Target: exodeoxyribonuclease 7 small subunit from Lachnospiraceae.

Target sequence: MIMDKEMSIEEAMQELTAVMEQLEEPSRPLEDSFTLYTRGMELVKLCNEKIDMVEKKLIVLNNEDPVR

Starting binder: RERKKKEEEERKKKIEREIKIIIEMLRRLRKLLPKLIPAGKRILKRFEKELKKGPPGESPSEEKREIARIFKEFLKEAMELLEEIDERIERLEN

Co-folded model of the target and the binder:
Amino acid sequence: MIMDKEMSIEEAMQELTAVMEQLEEPSRPLEDSFTLYTRGMELVKLCNEKIDMVEKKLIVLNNEDPVR
Amino acid sequence: RERKKKEEEERKKKIEREIKIIIEMLRRLRKLLPKLIPAGKRILKRFEKELKKGPPGESPSEEKREIARIFKEFLKEAMELLEEIDERIERLEN
């Protein structure tokens, strides 16, 4: 179970791009489109969560002042 | 003391470079996310049509209504996230 640590933001964005291309197919069955869209939203949320974690960590480190 | 101050300055420059990488990643997500919104609206329309074709004389099942509700929530989340990404980019650039 090393899903989040192994899947980088780059890998998640690559899969998201592939999902988007599949969603563009005009004859895709509705159930398949629902599954793809759900996966796409999961990937978007995953990317956002990882970026948010790094963003918050850097903000804390940037505000750190050990010389005070 | 001089070494420690130089190391701190180098660490700050590394943090600034990481901030620029984060901004780039947010912009890539911002570019992809708007494509999901039209696709989701099209899928929701198709699904709502299927709901109306359900068994005659009965409302759609609670399960099917829940699926439609989940899809509408996904669309709302995508639009909200797009706005949040823009705000976060502005904060990191300033």

All structures and effects on binding described here are computed predictions, not measurements.

## Variant 1

L29T/F74K is predicted to bind less well than the starting design, the first reference. On binder helix 1, L29 rests against target V44, C47 and N48, whereas threonine only grazes the target. On helix 2, K74 keeps target T38 but loses Y37 and M41. Both swaps probably remove useful hydrophobic cover.

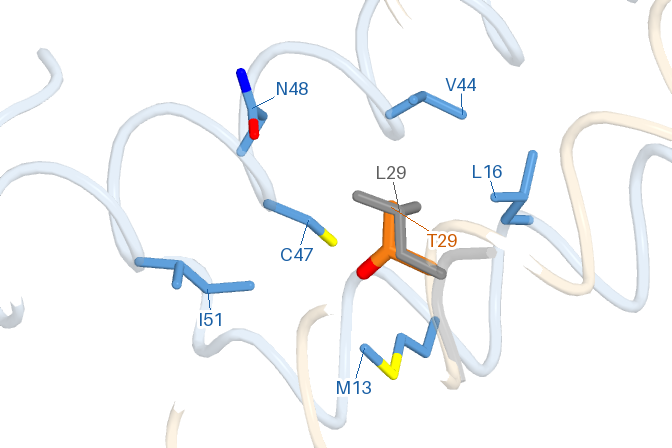
L29T near target V44, C47 and N48, with the old side chain gray, the new one orange and target residues blue. These views use one predicted model apiece and draw its polar contacts as dashes; the text counts only contacts that most of the models share.

## Variant 2

In silico, L36R/L92A falls far below the reference in affinity. Binder L36 normally meets target M20 and Y37, and L92 meets target E55. The variant has no reliable pose, so its contacts are unknown. Placing a charge in the greasy surroundings of position 36 is a plausible cause.

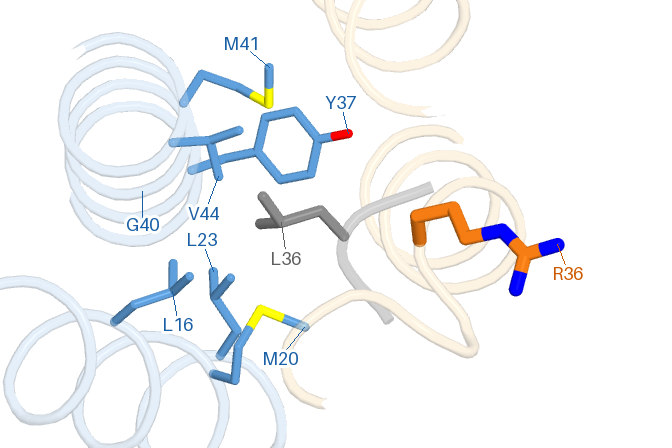
L36R beside target M20, Y37 and M41.

## Variant 3

With I15P/R28T/I67F, the modelled hold on the target is looser. Binder P15 loses target L61, and proline may strain helix 1. T28 still touches target M13 but cannot form arginine's salt bridge to target E10. On helix 2, F67 meets target F34 as isoleucine does, making the first two swaps the likelier causes.

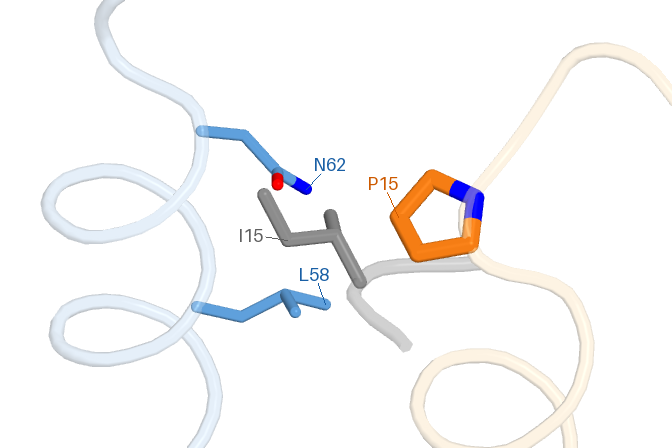
I15P near target L58 and N62, with the old binder overlaid on the new pose.

## Variant 4

Given I19M/R28Q/L81Q, the variant is expected to fall short of the reference in binding. Binder M19 gains fuller contact with target L58, but Q28 gives up the salt bridge to target E10. On helix 2, Q81 hydrogen-bonds to target N48 where leucine packs against it. The lost charge pair may again matter.

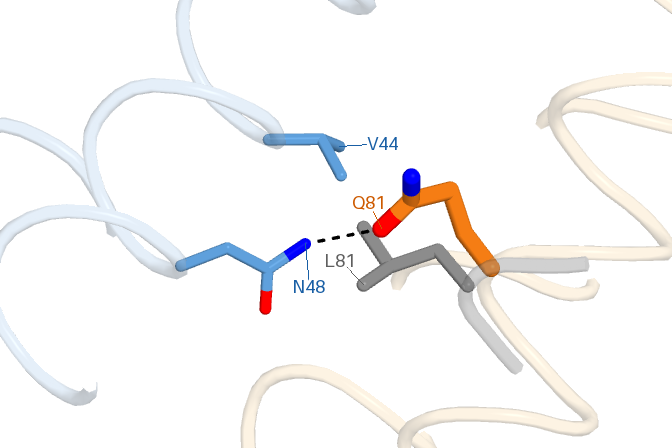
L81Q beside target V44 and N48.

## Variant 5

L26M/L81Q is likely detrimental to binding. Binder M26 keeps leucine's contact with target I51, and Q81 again bonds to target N48, but binder E18, I22 and M25 each lose a contact. The hydrogen bond seems not to make up for poorer packing, though L81Q is never tested alone.

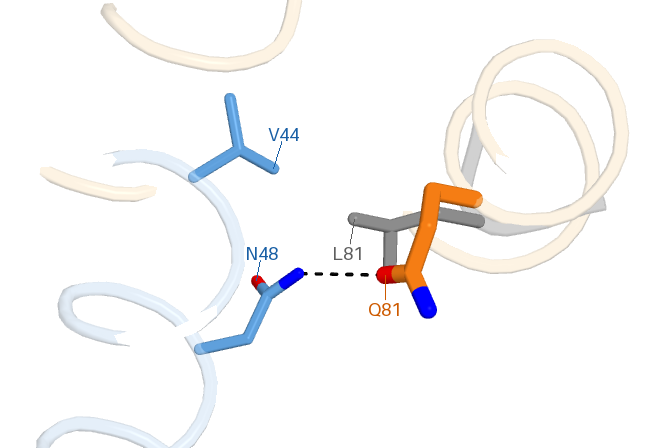
L81Q with target V44 and N48.

## Variant 6

After E2V/F71M, the binder shows a predicted gain in affinity, and both swaps carry forward into a new reference. Binder position 2 has no lasting target contact either way. On helix 2, M71 keeps target F34 and Y37, while binder F47 and I70 now also reach F34. Flexible methionine may let these neighbors settle around the ring.

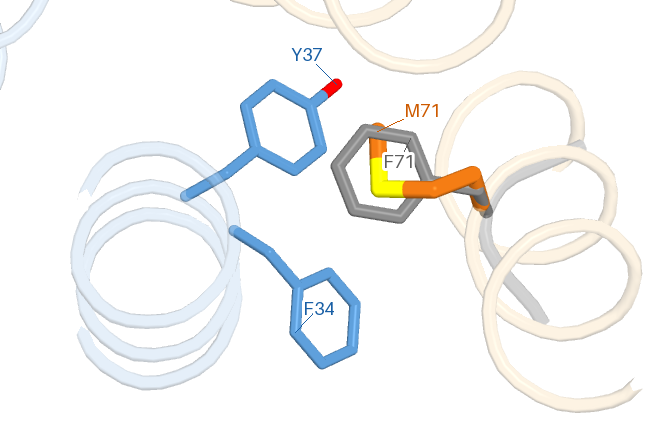
F71M against target F34 and Y37.

## Variant 7

L29V/L32G/E77W brings a large computed loss in complex formation. Binder V29 trades target V44, C47 and N48 for M13, and G32 loses target L16. W77 lies across target M41, V44 and K45 but forfeits the salt bridge to K45. Shrinking two leucines probably hollows out the interface, and glycine also tends to destabilize helices.

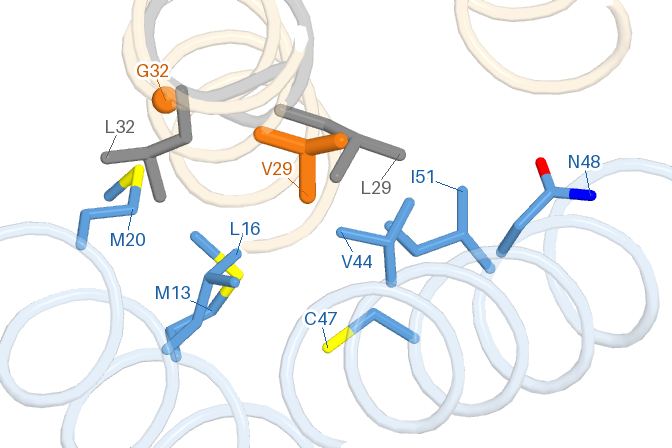
L29V/L32G near target M13, L16, V44 and C47.

## Variant 8

In silico, I15V/A39I improves on the reference in affinity and replaces it. Binder V15 keeps target L58 and N62. Where A39 only brushes target Y37, isoleucine fits against both L23 and Y37, and binder L32 also gains target M20. Filling this hydrophobic space is the likelier source of the gain.

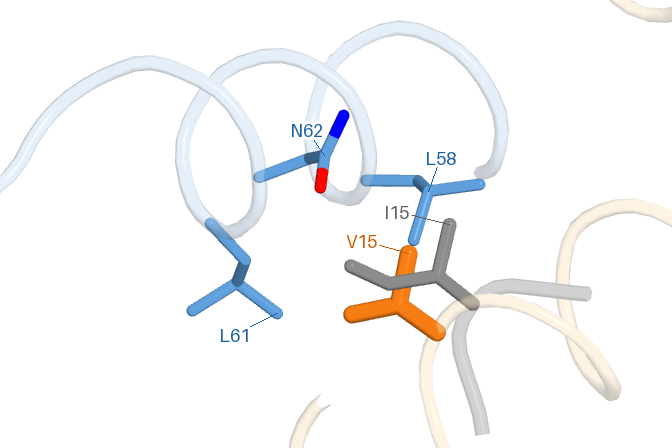
I15V beside target L58, L61 and N62.

## Variant 9

With I22M/M25I/R88Y, the modelled hold is much looser. Binder M22 shifts from target E55 and L58 toward I9 and I51, and I25 adds target M13. On helix 2, Y88 packs on target I51 and E55 and bonds to the D52 backbone, but loses arginine's N48 hydrogen bond and E55 salt bridge. Those polar links may be worth more than the new packing.

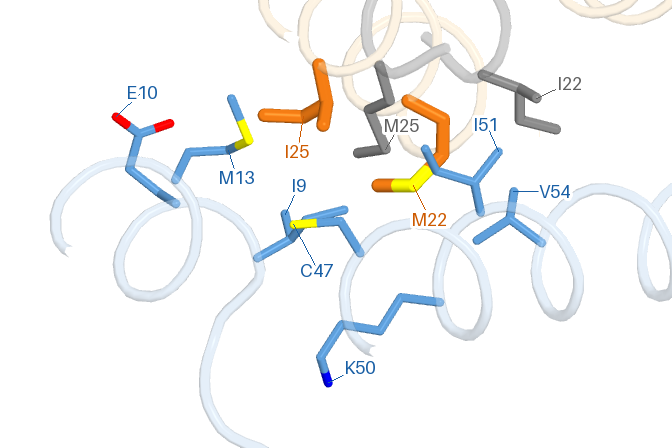
I22M/M25I near target I9, M13, I51 and V54.

## Variant 10

R11K/I19R is expected to match the reference in binding and is not kept. Binder K11 gains contacts with target L61 and E64, including a hydrogen bond to the L61 backbone. R19 leans on target L58 as isoleucine does, probably through its aliphatic stem. These positions toward the end of the interface appear tolerant.

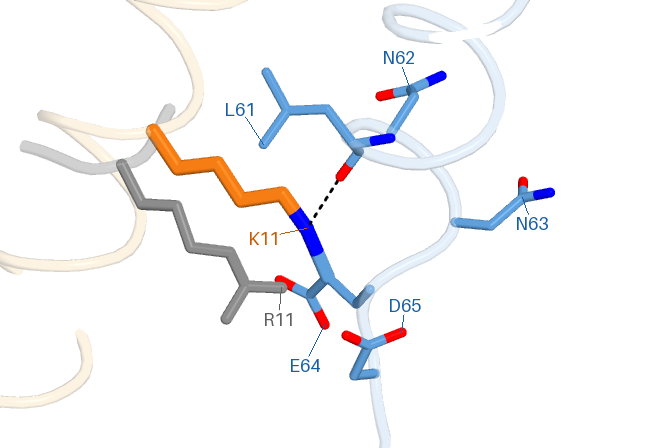
R11K near target L61, E64 and D65.

## Variant 11

E77A/R88F is likely very detrimental to binding. Binder A77 loses the salt bridge to target K45. F88 touches target E55 but can neither pair with its charge nor bond to N48. Binder V15 and I22 also lose target L58. New salt bridges from binder K12 and E18 apparently cannot replace the two lost on helix 2.

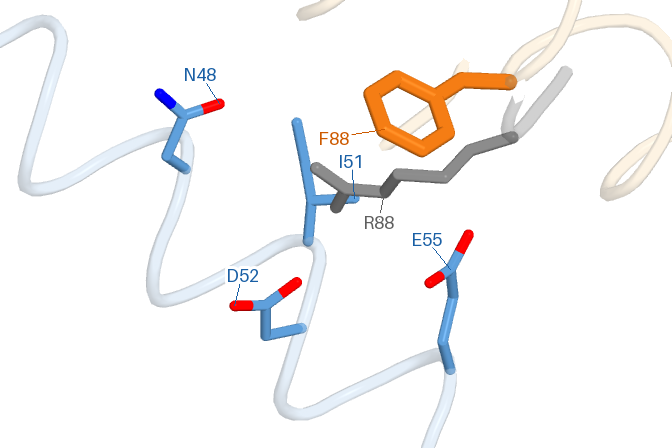
R88F beside target N48, D52 and E55.

## Variant 12

After I43V/I70G/R88E, predicted affinity drops far below the reference. Binder V43 keeps target S33 but no longer reaches Y37, and G70 loses target F34. E88 puts a negative charge beside target E55, probably turning attraction into repulsion. Any of the three swaps could contribute.

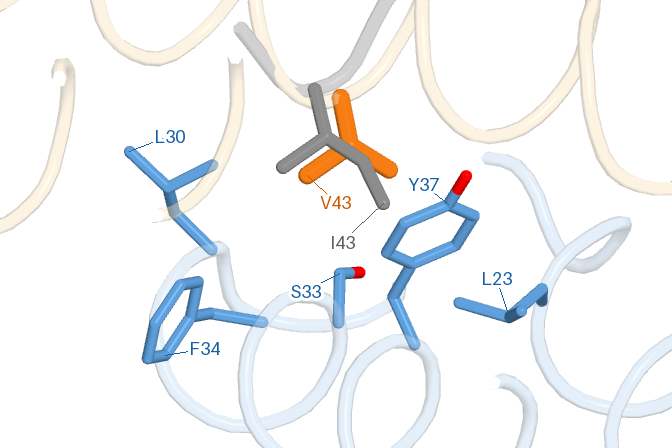
I43V near target S33, F34 and Y37.

## Variant 13

V15L/E18W/L36W gives a computed gain in complex formation, and all three swaps enter the reference. Binder L15 adds target L61, and W18 rests on target L58, which glutamate hardly reaches. W36 keeps leucine's contacts with target M20 and Y37, extends to L16, V19, L23, G40 and M41, and adds a second hydrogen bond to Y37.

Filling this pocket probably contributes most, although no variant isolates the swap. A preference for hydrophobic bulk here would also fit the result with arginine.

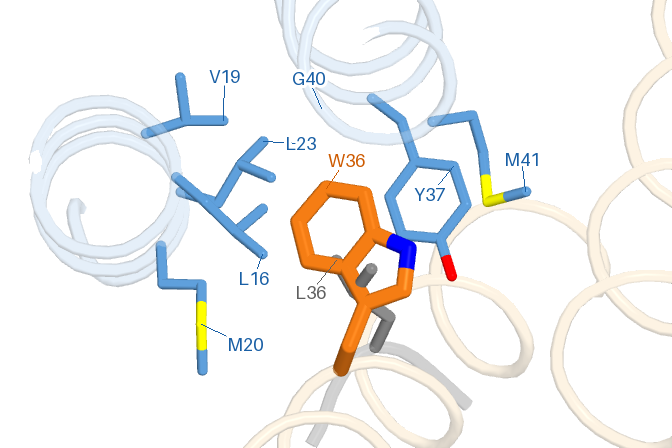
L36W among target L16, V19, M20, L23, Y37, G40 and M41.

## Variant 14

In silico, K12Y/I39N declines in affinity relative to the reference. Binder K12 only skims target D65 and V67, and tyrosine finds no stable partner. N39 keeps target L23 and Y37 but loses M20. A polar amide probably suits this nonpolar patch less well than isoleucine.

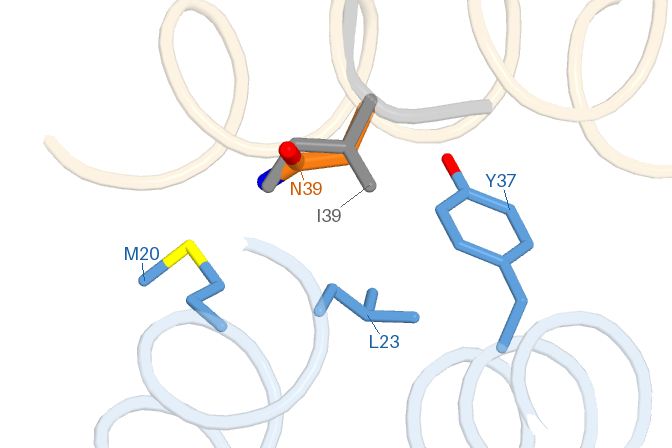
I39N beside target M20, L23 and Y37.

## Variant 15

With G40Y/F74W, the modelled hold is far looser. Binder G40 scarcely meets target Y37, whereas tyrosine presses against Y37 and M41 and bonds to their backbone. W74 keeps phenylalanine's partners, target Y37, T38 and M41. However, binder W36 loses its backbone hydrogen bond to target Y37, and binder L29 loses target M13 and I51. The extra bulk may crowd an already filled region.

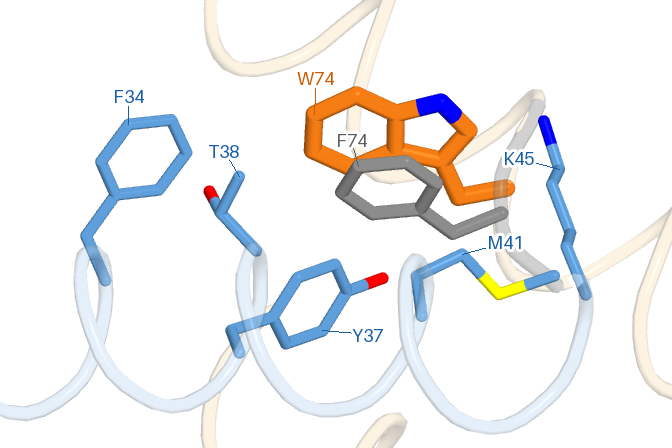
F74W against target Y37, T38 and M41.

## Variant 16

Given R11K/M25D/K35G, the variant is expected to bind about as well as the reference, which stays. Binder position 11 goes from a marginal contact with target D65 to no steady partner. D25 touches target I9 and I51 as methionine does, and G35 largely loses target M20. The contacts do not explain why a charge beside two isoleucines is tolerated.

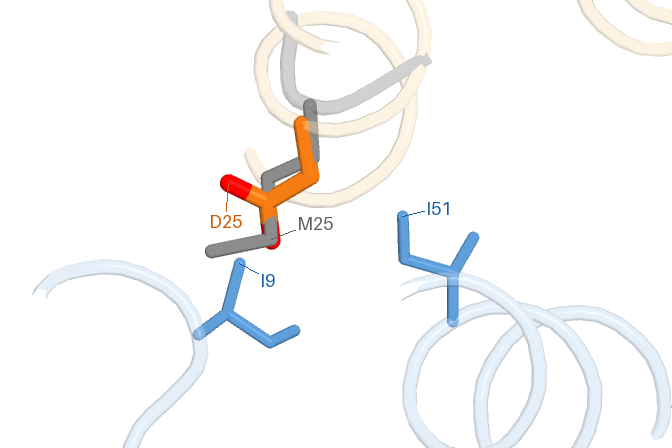
M25D near target I9 and I51.

## What the predictions favor

The best design is variant 13, predicted to bind far better than the start, with a confidently modelled interface. It carries E2V/I15L/E18W/L36W/A39I/F71M.

Final binder: RVRKKKEEEERKKKLERWIKIIIEMLRRLRKLLPKWIPIGKRILKRFEKELKKGPPGESPSEEKREIARIMKEFLKEAMELLEEIDERIERLEN

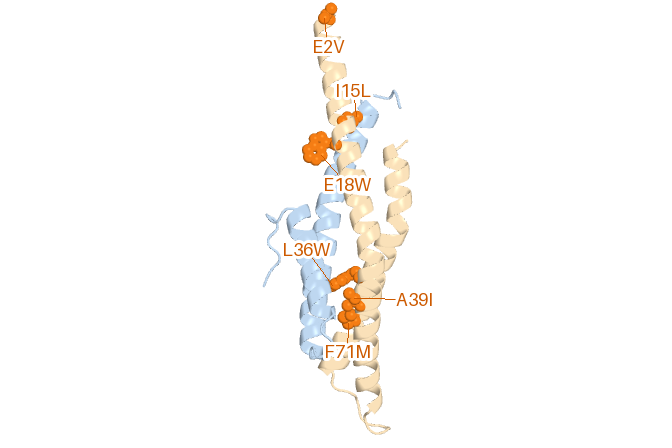
The final complex, with the target pale blue, the binder pale orange and side chains changed from the start as orange spheres.

The predictions favor a long hydrophobic face, with the caveat that every variant combines swaps. At its center, binder W36 and I39 fill the region around target M20, L23 and Y37, while binder L29 and L32 cover target M13, I51 and L16. Binder I43, F47, I70, M71 and F74 surround target F34 and Y37. Toward one end, nonpolar side chains at binder 15, 18 and 22 cover target L58.

Three charge pairs flank this face: binder R28 with target E10, binder E77 with target K45, and binder R88 with target E55. Every variant that removes one is predicted to bind less well, and much less well when E77 or R88 is involved.

The predictions argue against shrinking binder 29 or 32, putting polar side chains at 39 or 81, placing a positive charge at 36 or 74, introducing proline at 15, and enlarging 40 and 74 together. Binder positions 11, 19, 25 and 35 appear more forgiving.